The binder covers a surface of the target where a helix ends in a short loop, exposing nonpolar side chains and backbone groups beside a cluster of arginines. The target is a DUF4258 domain-containing protein from the Parcubacteria group, and the binder is a helical minibinder of 78 residues.

Target sequence: MSGKYDNLKIMKFKFPKNDDKYYWTNHVGRKMMFYGLSADRIKRVMRSPQRSENGIAEGTIAVMHPAGSKARPSEVWVMYQAPSKRGKGRKIVITAWRYPGISPVRDEIPIPADILEELKRDGIIK

Starting binder sequence: MSKEAKKELKKLKKLVKKYEKEIKKADPEKFPDLLEQFAFYAEVVKAIEKEDVTLEFVKFFMKRIKGYKEDYEEGKKE

Predicted complex (target, then binder):
């Protein structure tokens, strides 16, 4: 579902430019369009997460902010690859999504199955 | 771009302008994510040029814009 809006013309909307601090994957760009997530919102989630979990691939981190309203709570999740321990390199922003409701704290992060399939297809995870 | 897509894009841009005025009055503590989500799609719609869209894409944005307006109106009752 989320992939059907990756037509080149619609992708001309200005997504964030890669710089010395952030590399934005094409995948996260498509999720930003699908979920209505700005680069500034994603940066805020990474800088000041309410939850921080191991991501689904080695070297990745999944972070969360609460979202939605009191009546319809949700969460914004971002998964990125951290820079090396020497602080060099960029955060590679791999994907982002919205989770409906309040996810339980458990071993697995609430990553949607379609995102898992897309990441496998793109060679980002096994 | 088809005649129908062009007509719908004009409608969409008009709705965005109207709803932007209404939703920007929302209490940010009551509607924090609604404001950000609406603003995201509103900025995309403003940037769309007539030759760059299909009817399918216009309908995608129309659904998002109307949905946030509906959520705003429902949330005001609470």
């Amino acid at each position: 579902m989320s992939g059907k809006y990756d037509n080149l013309k619609i992708m001309k909307f200005k997504f964030p430019k890669n710089d010395d601090k952030y590399y934005w994957t094409n995948h996260v760009g498509r999720k930003m369009m699908f979920y209505g997530l700005s680069a500034d919102r994603i940066k805020r989630v990474m800088r000041s997460p309410q939850r921080s979990e191991n991501g689904i691939a080695e070297g990745t981190i999944a972070v969360m902010h609460p979202a939605g309203s009191k009546a319809r709570p949700s969460e914004v999740w971002v998964m990125y690859q951290a820079p090396s321990k020497r602080g060099k390199g960029r955060k590679i922003v791999i994907t982002a999504w919205r989770y409906p409701g309040i996810s339980p704290v458990r071993d697995e992060i609430p990553i949607p199955a379609d995102i898992l399939e897309e990441l496998k297809r793109d060679g980002i995870i096994k | 771009m088809s005649k129908e897509a062009k007509k719908e894009l004009k409608k969409l841009k008009k709705l965005v302008k109207k709803y932007e005025k209404e939703i920007k009055k929302a209490d940010p503590e009551k509607f924090p994510d609604l404001l950000e989500q609406f603003a995201f799609y509103a900025e995309v719609v403003k940037a769309i040029e007539k030759e760059d869209v299909t009817l399918e894409f216009v309908k995608f944005f129309m659904k998002r814009i109307k949905g946030y307006k509906e959520d705003y109106e429902e949330g005001k009752k609470e």

Every structure and outcome here reflects how a predictive model sees the interface, and none is a laboratory measurement. Each mutant is built on and compared with the reference, the best design so far, which is initially the starting sequence.

## Mutant 1: Asp33Ser

Asp33Ser, in the binder's second helix, is expected to hurt greatly. The aspartate forms a salt bridge with target Arg41, rests against target Ala67 and Gly68, and hydrogen-bonds to the latter's backbone. With serine the binder cannot be placed reliably, which suggests that the negative charge helps to anchor it.

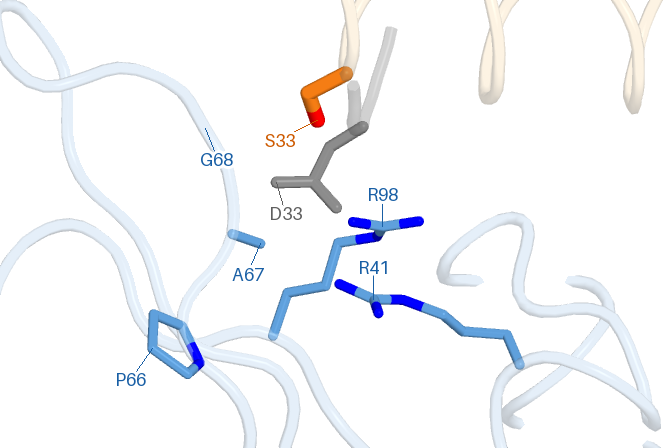
Asp33Ser near target Arg41, Gly68 and Arg98, with the old side chain in gray, the new one in orange and target residues in blue. These views use one predicted model apiece and draw its polar contacts as dashes; the description keeps to bonds found in a majority of the models.

## Mutant 2: Phe40Gln

Phe40Gln, two turns along the same helix, is also expected to hurt severely. The ring lies across target Met33, Gly36, Leu37 and Ser38. A flexible, polar glutamine probably cannot replace that flat surface, and no dependable binding mode emerges.

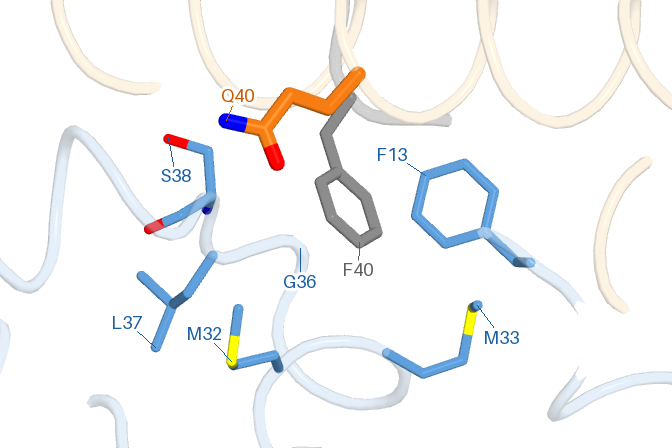
Phe40Gln laid onto the reference pose, beside target Met33, Gly36, Leu37 and Ser38.

## Mutant 3: Gln37Ile

Gln37Ile is expected to help, and this mutant becomes the reference. Both side chains reach from the second helix to target Arg98, but isoleucine may better suit the arginine's nonpolar stem. Other contacts change too: binder Asp33, for example, loses its salt bridge to target Arg41 and gains a hydrogen bond to target Ser74.

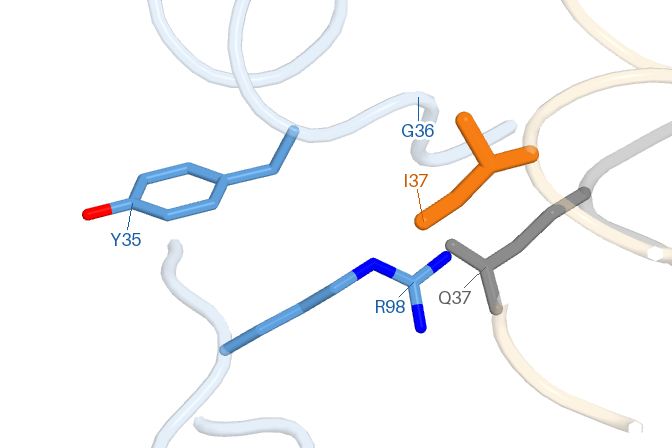
Gln37Ile beside target Tyr35, Gly36 and Arg98.

## Mutant 4: Ile37Glu

At the same position, Ile37Glu is expected to hurt, so isoleucine stays. Packing against target Arg98 gives way to salt bridges with that residue and target Arg41. However, binder Asp33 switches from target Arg98 to Arg41 and releases target Ser74, so the neighbouring acids may be competing for partners.

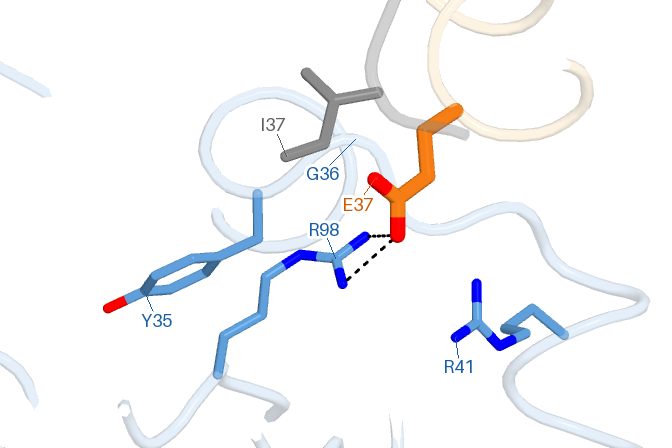
Ile37Glu with target Gly36, Arg41 and Arg98.

## Mutant 5: Phe31Trp

Phe31Trp, early in the second helix, is expected to help and is carried forward. Phenylalanine only grazes target Arg72, whereas tryptophan lies against it, plausibly because the larger ring offers arginine a broader face. Binder Lys30 also gains contact with that arginine, and binder Ile37 with target Gly36.

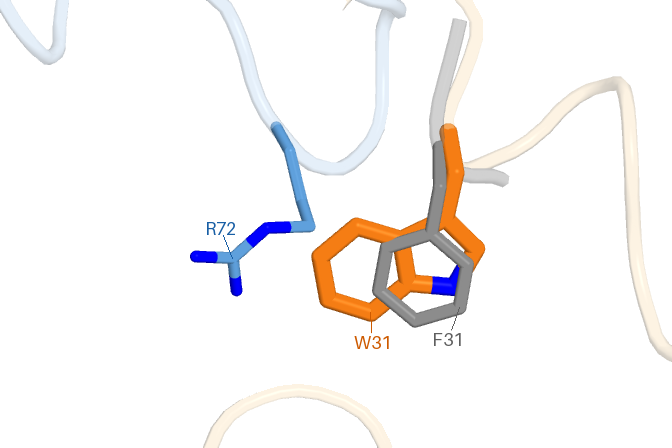
Phe31Trp next to target Arg72.

## Mutant 6: Asp33Ser

Repeated on the updated reference, Asp33Ser is expected to hurt. Serine preserves the hydrogen bonds to target Ser74 and the backbone of target Gly68, but forfeits the salt bridge to target Arg98. Charge therefore seems to contribute something that hydrogen bonds alone do not.

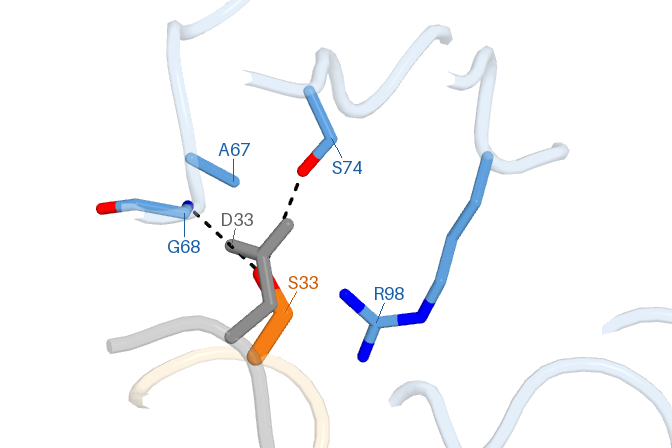
Asp33Ser among target Ala67, Gly68, Ser74 and Arg98.

## Mutant 7: Asp33Phe

The expectation for Asp33Phe is that it hurts badly. Phenylalanine can supply neither the aspartate's salt bridge nor its hydrogen bonds, and may be too bulky for this polar site. The modelled complex becomes uncertain.

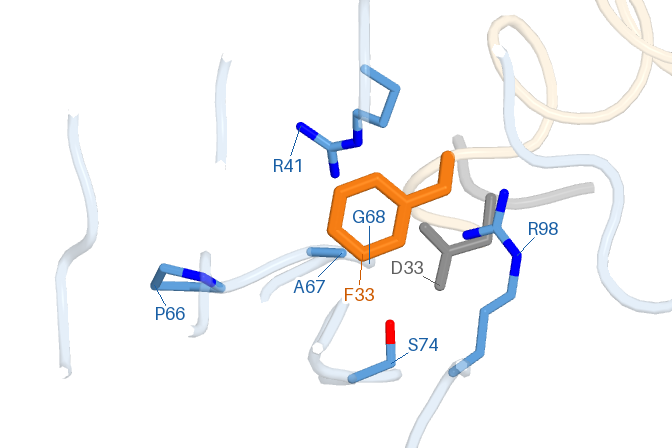
Asp33Phe superimposed on the reference pose, near target Arg41, Gly68, Ser74 and Arg98.

## Mutant 8: Phe40Leu

Phe40Leu is expected to hurt greatly. In the reference the ring spans target Met32, Met33 and Gly36 through Ser38, while the leucine mutant finds no convincing placement. Being nonpolar is apparently insufficient here without the ring's size and shape.

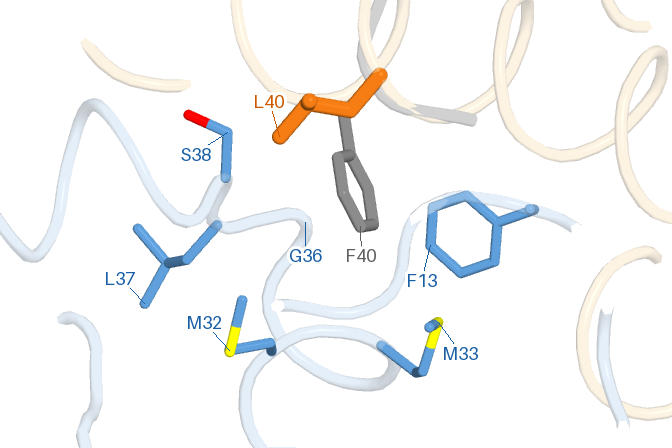
Phe40Leu laid onto the reference pose, with target Met32, Met33 and Gly36 through Ser38.

## Mutant 9: Glu51Asp

Glu51Asp, in the loop after the second helix, is expected to make little difference and is not kept. Contact with target Met11 is exchanged for a hydrogen bond to the backbone of target Phe13. Elsewhere, new salt bridges to target Arg41 and Arg44 may offset lost contacts with target Ser69 and Arg72.

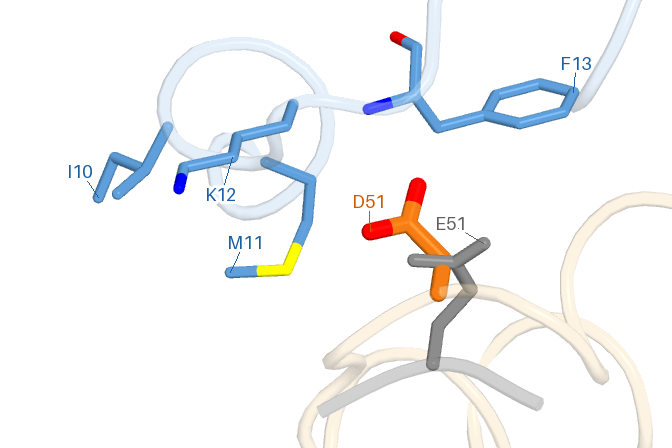
Glu51Asp alongside target Ile10, Met11, Lys12 and Phe13.

## Mutant 10: Tyr68Ser

In the third helix, Tyr68Ser is expected to hurt markedly. Tyrosine hydrogen-bonds to the backbone of target Phe34, while serine makes no lasting contact, presumably because its hydroxyl cannot reach as far. Polar contacts with target Ser69 and Ser74 also disappear.

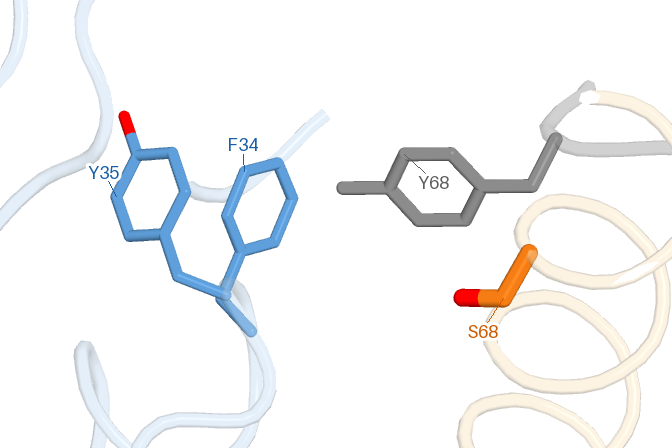
Tyr68Ser facing target Phe34 and Tyr35.

## Mutant 11: Ile37Val and Tyr68Lys

Together, Ile37Val and Tyr68Lys are expected to hurt severely. The smaller valine still touches target Gly36 but no longer meets target Arg98. Lysine loses the tyrosine's backbone hydrogen bond and merely brushes target Phe34 and Tyr35. Either loss could matter, and their shares cannot be separated.

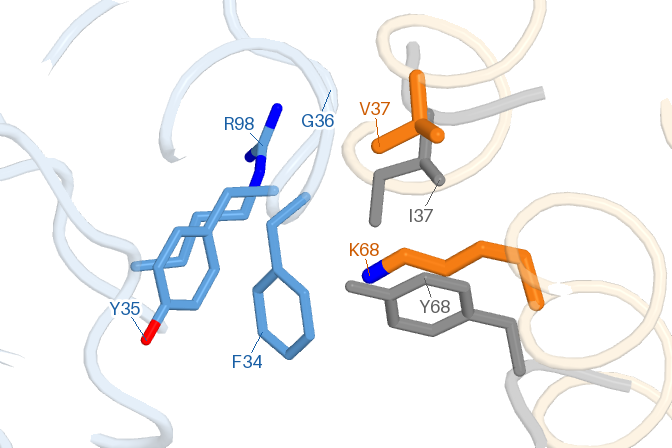
Ile37Val and Tyr68Lys with target Phe34, Tyr35, Gly36 and Arg98.

## Mutant 12: Phe40His

Phe40His is expected to hurt a great deal. Histidine retains contact with target Gly36, Leu37 and Ser38 but loses target Met32 and Met33. Read alongside glutamine and leucine, this smaller, more polar ring suggests that the site prefers a side chain that is both broad and nonpolar.

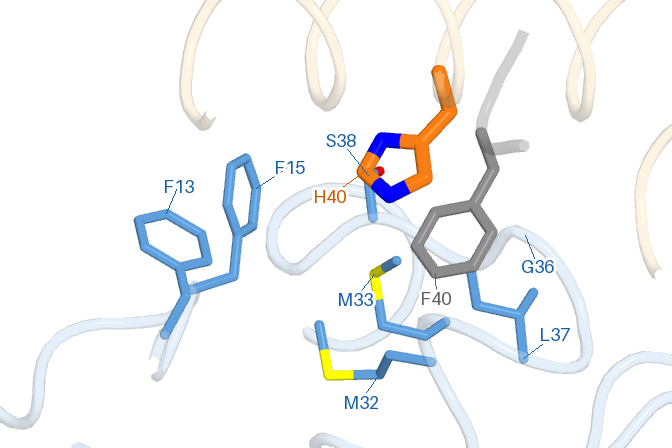
Phe40His near target Met32, Met33, Gly36, Leu37 and Ser38.

## Mutant 13: Glu36Trp and Arg64Leu

Combining Glu36Trp with Arg64Leu is expected to hurt greatly. Glu36, on the binder's second helix, pairs with target Arg41 and Arg98, while Arg64, on its third, lies against target Phe34 and hydrogen-bonds to that residue's backbone. The mutant has no trustworthy docked position, possibly because polar anchors vanish from both helices at once.

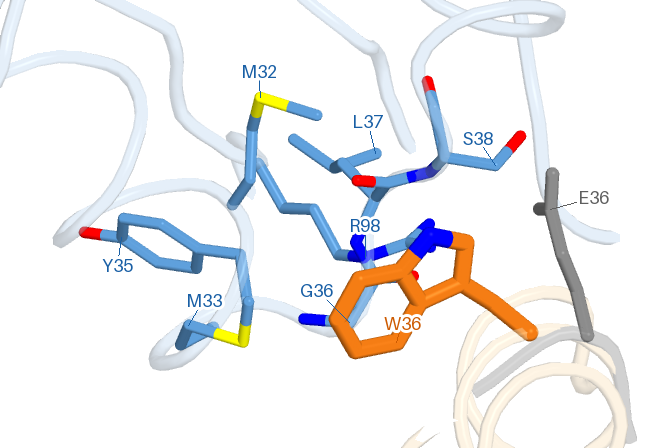
Glu36Trp overlaid on the reference pose, near target Gly36, Ser38 and Arg98.

## Mutant 14: Ile37Lys and Tyr41Leu

The pair Ile37Lys and Tyr41Leu, both in the second helix, is expected to hurt badly. Lysine still touches target Arg98 but brings a like charge close to it. Leucine gives up the tyrosine's hydrogen bonds to the backbone of target Met33 and Phe34 and holds no stable contact. Repulsion and lost bonding may both contribute.

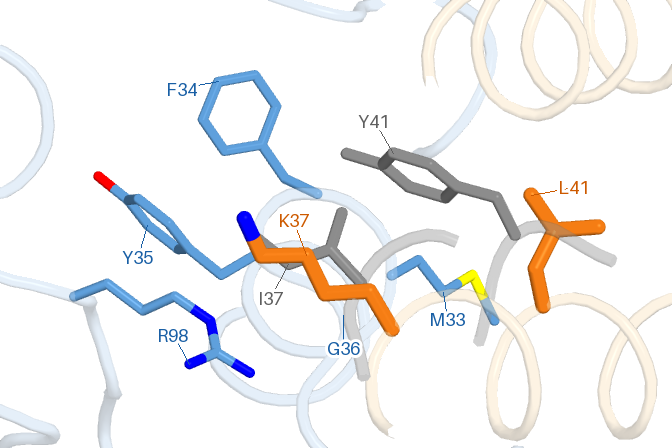
Ile37Lys and Tyr41Leu beside target Met33, Phe34, Gly36 and Arg98.

## Mutant 15: Pro32Asp and Phe61Leu

Together, Pro32Asp and Phe61Leu are expected to help, and both enter the reference. The proline, in the second helix, touches target Gly68 and Ser69, and the phenylalanine, in the third, touches target Met33. Neither replacement engages the target consistently, so their own contacts do not explain the gain.

The binder instead shifts: its Asp33 regains the salt bridge to target Arg41 and settles against target Ala67 and Gly68, while its Lys30 and Trp31 leave target Arg72. This new seating may be the benefit, but neither edit can be credited alone.

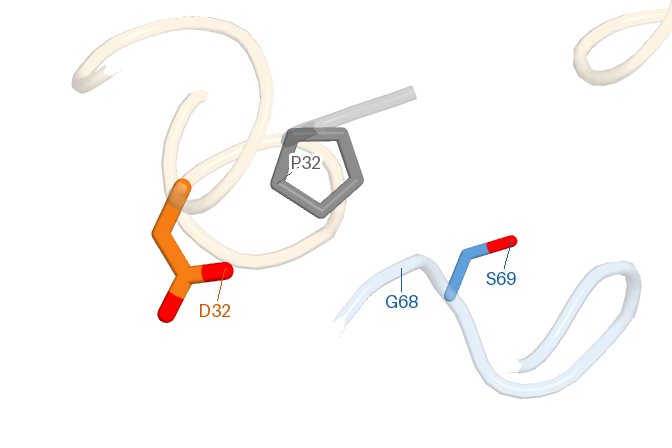
Pro32Asp next to target Gly68 and Ser69.

## Mutant 16: Glu36Arg

Glu36Arg is expected to hurt severely. The glutamate now forms salt bridges with target Arg41 and Arg44, whereas arginine finds no stable partner and the binder moves. Reversing the charge probably turns attraction to this basic patch into repulsion.

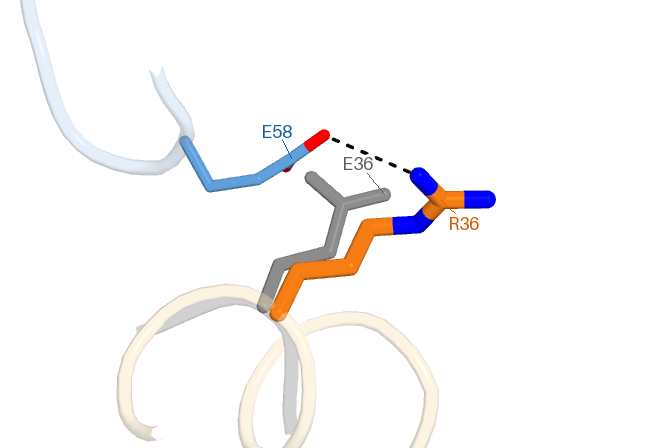
Glu36Arg with target Glu58, the reference binder being laid onto the new pose.

## Mutant 17: Ile37Gln and Val44Leu

Making Ile37Gln and Val44Leu at once is expected to hurt greatly. Glutamine keeps contact with target Arg98, and leucine, further along the second helix, adds target Ile10 to the valine's contact with target Met33. Yet the binder shifts, drawing its Phe40 away from target Phe15 and Met32. The earlier preference for isoleucine makes the reversion a plausible contributor, while leucine's own effect is unresolved.

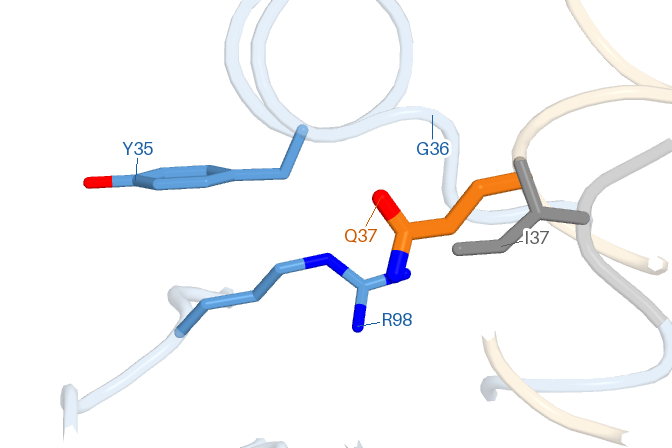
Ile37Gln near target Tyr35, Gly36 and Arg98.

## Mutant 18: Tyr41Leu

On its own, Tyr41Leu is expected to hurt a great deal. Tyrosine hydrogen-bonds to the backbone of target Met33, Phe34 and Gly36, while leucine only skims the methionine. The ring probably serves to hold a hydroxyl against the exposed end of the target helix.

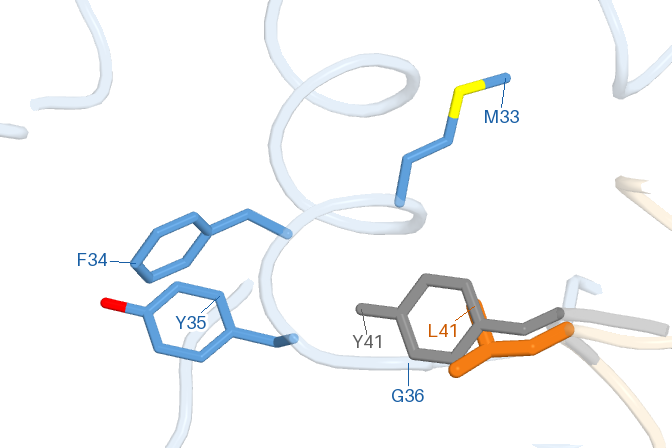
Tyr41Leu facing target Met33, Phe34, Tyr35 and Gly36.

## Mutant 19: Ile48Leu and Arg64Gly

Ile48Leu with Arg64Gly is expected to hurt badly. The isoleucine, late in the second helix, rests on target Phe13, and the arginine packs against and hydrogen-bonds to target Phe34. No reliable complex is predicted for the mutant. Glycine removes a side chain and may loosen the third helix, although leucine's different branching could also play a part.

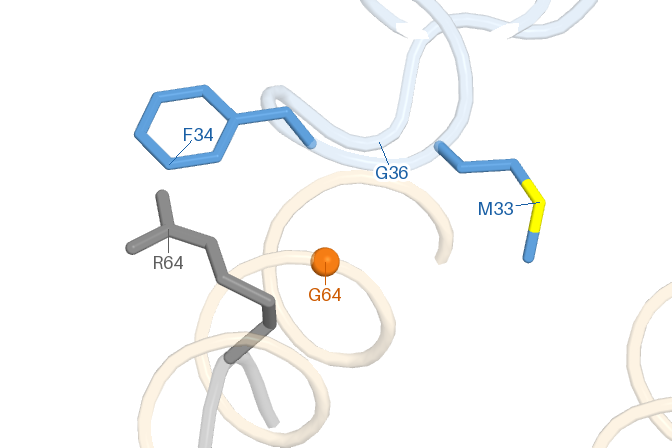
Arg64Gly beside target Met33, Phe34 and Gly36.

## What the target asks of a binder

The best design overall is mutant 15, which carries Phe31Trp, Pro32Asp, Gln37Ile and Phe61Leu. It is predicted to be far better than the start, and its interface is modelled with confidence.

Final binder sequence: MSKEAKKELKKLKKLVKKYEKEIKKADPEKWDDLLEIFAFYAEVVKAIEKEDVTLEFVKFLMKRIKGYKEDYEEGKKE

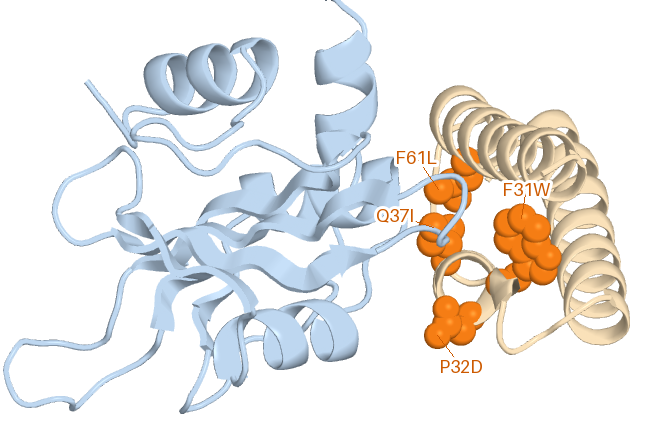
The whole final complex, with the target in pale blue, the binder in pale orange and side chains that differ from the start as orange spheres.

The predictions favor an interface centred on the binder's second helix. They call for acids at positions 33 and 36 facing the target's arginines, isoleucine at 37 against target Arg98, phenylalanine at 40 across the target's methionines and adjoining loop, and tyrosine at 41 bonding to the target backbone.

On the binder's third helix, they favor Tyr68 for its reach to the same stretch of backbone. Binder Arg64 also appears worth keeping, although it is changed only alongside other edits. Binder Trp31 is favored in a pose where it meets target Arg72, a contact absent from the final complex, and binder Asp32 and Leu61 are supported only as a pair.

The predictions argue against removing the acids at binder positions 33 and 36, placing positive charge opposite the target's arginines, or adding another acid at 37. They also disfavor trading the aromatic side chains at binder positions 40, 41 and 68 for smaller ones, even when the replacement shares some of their chemistry.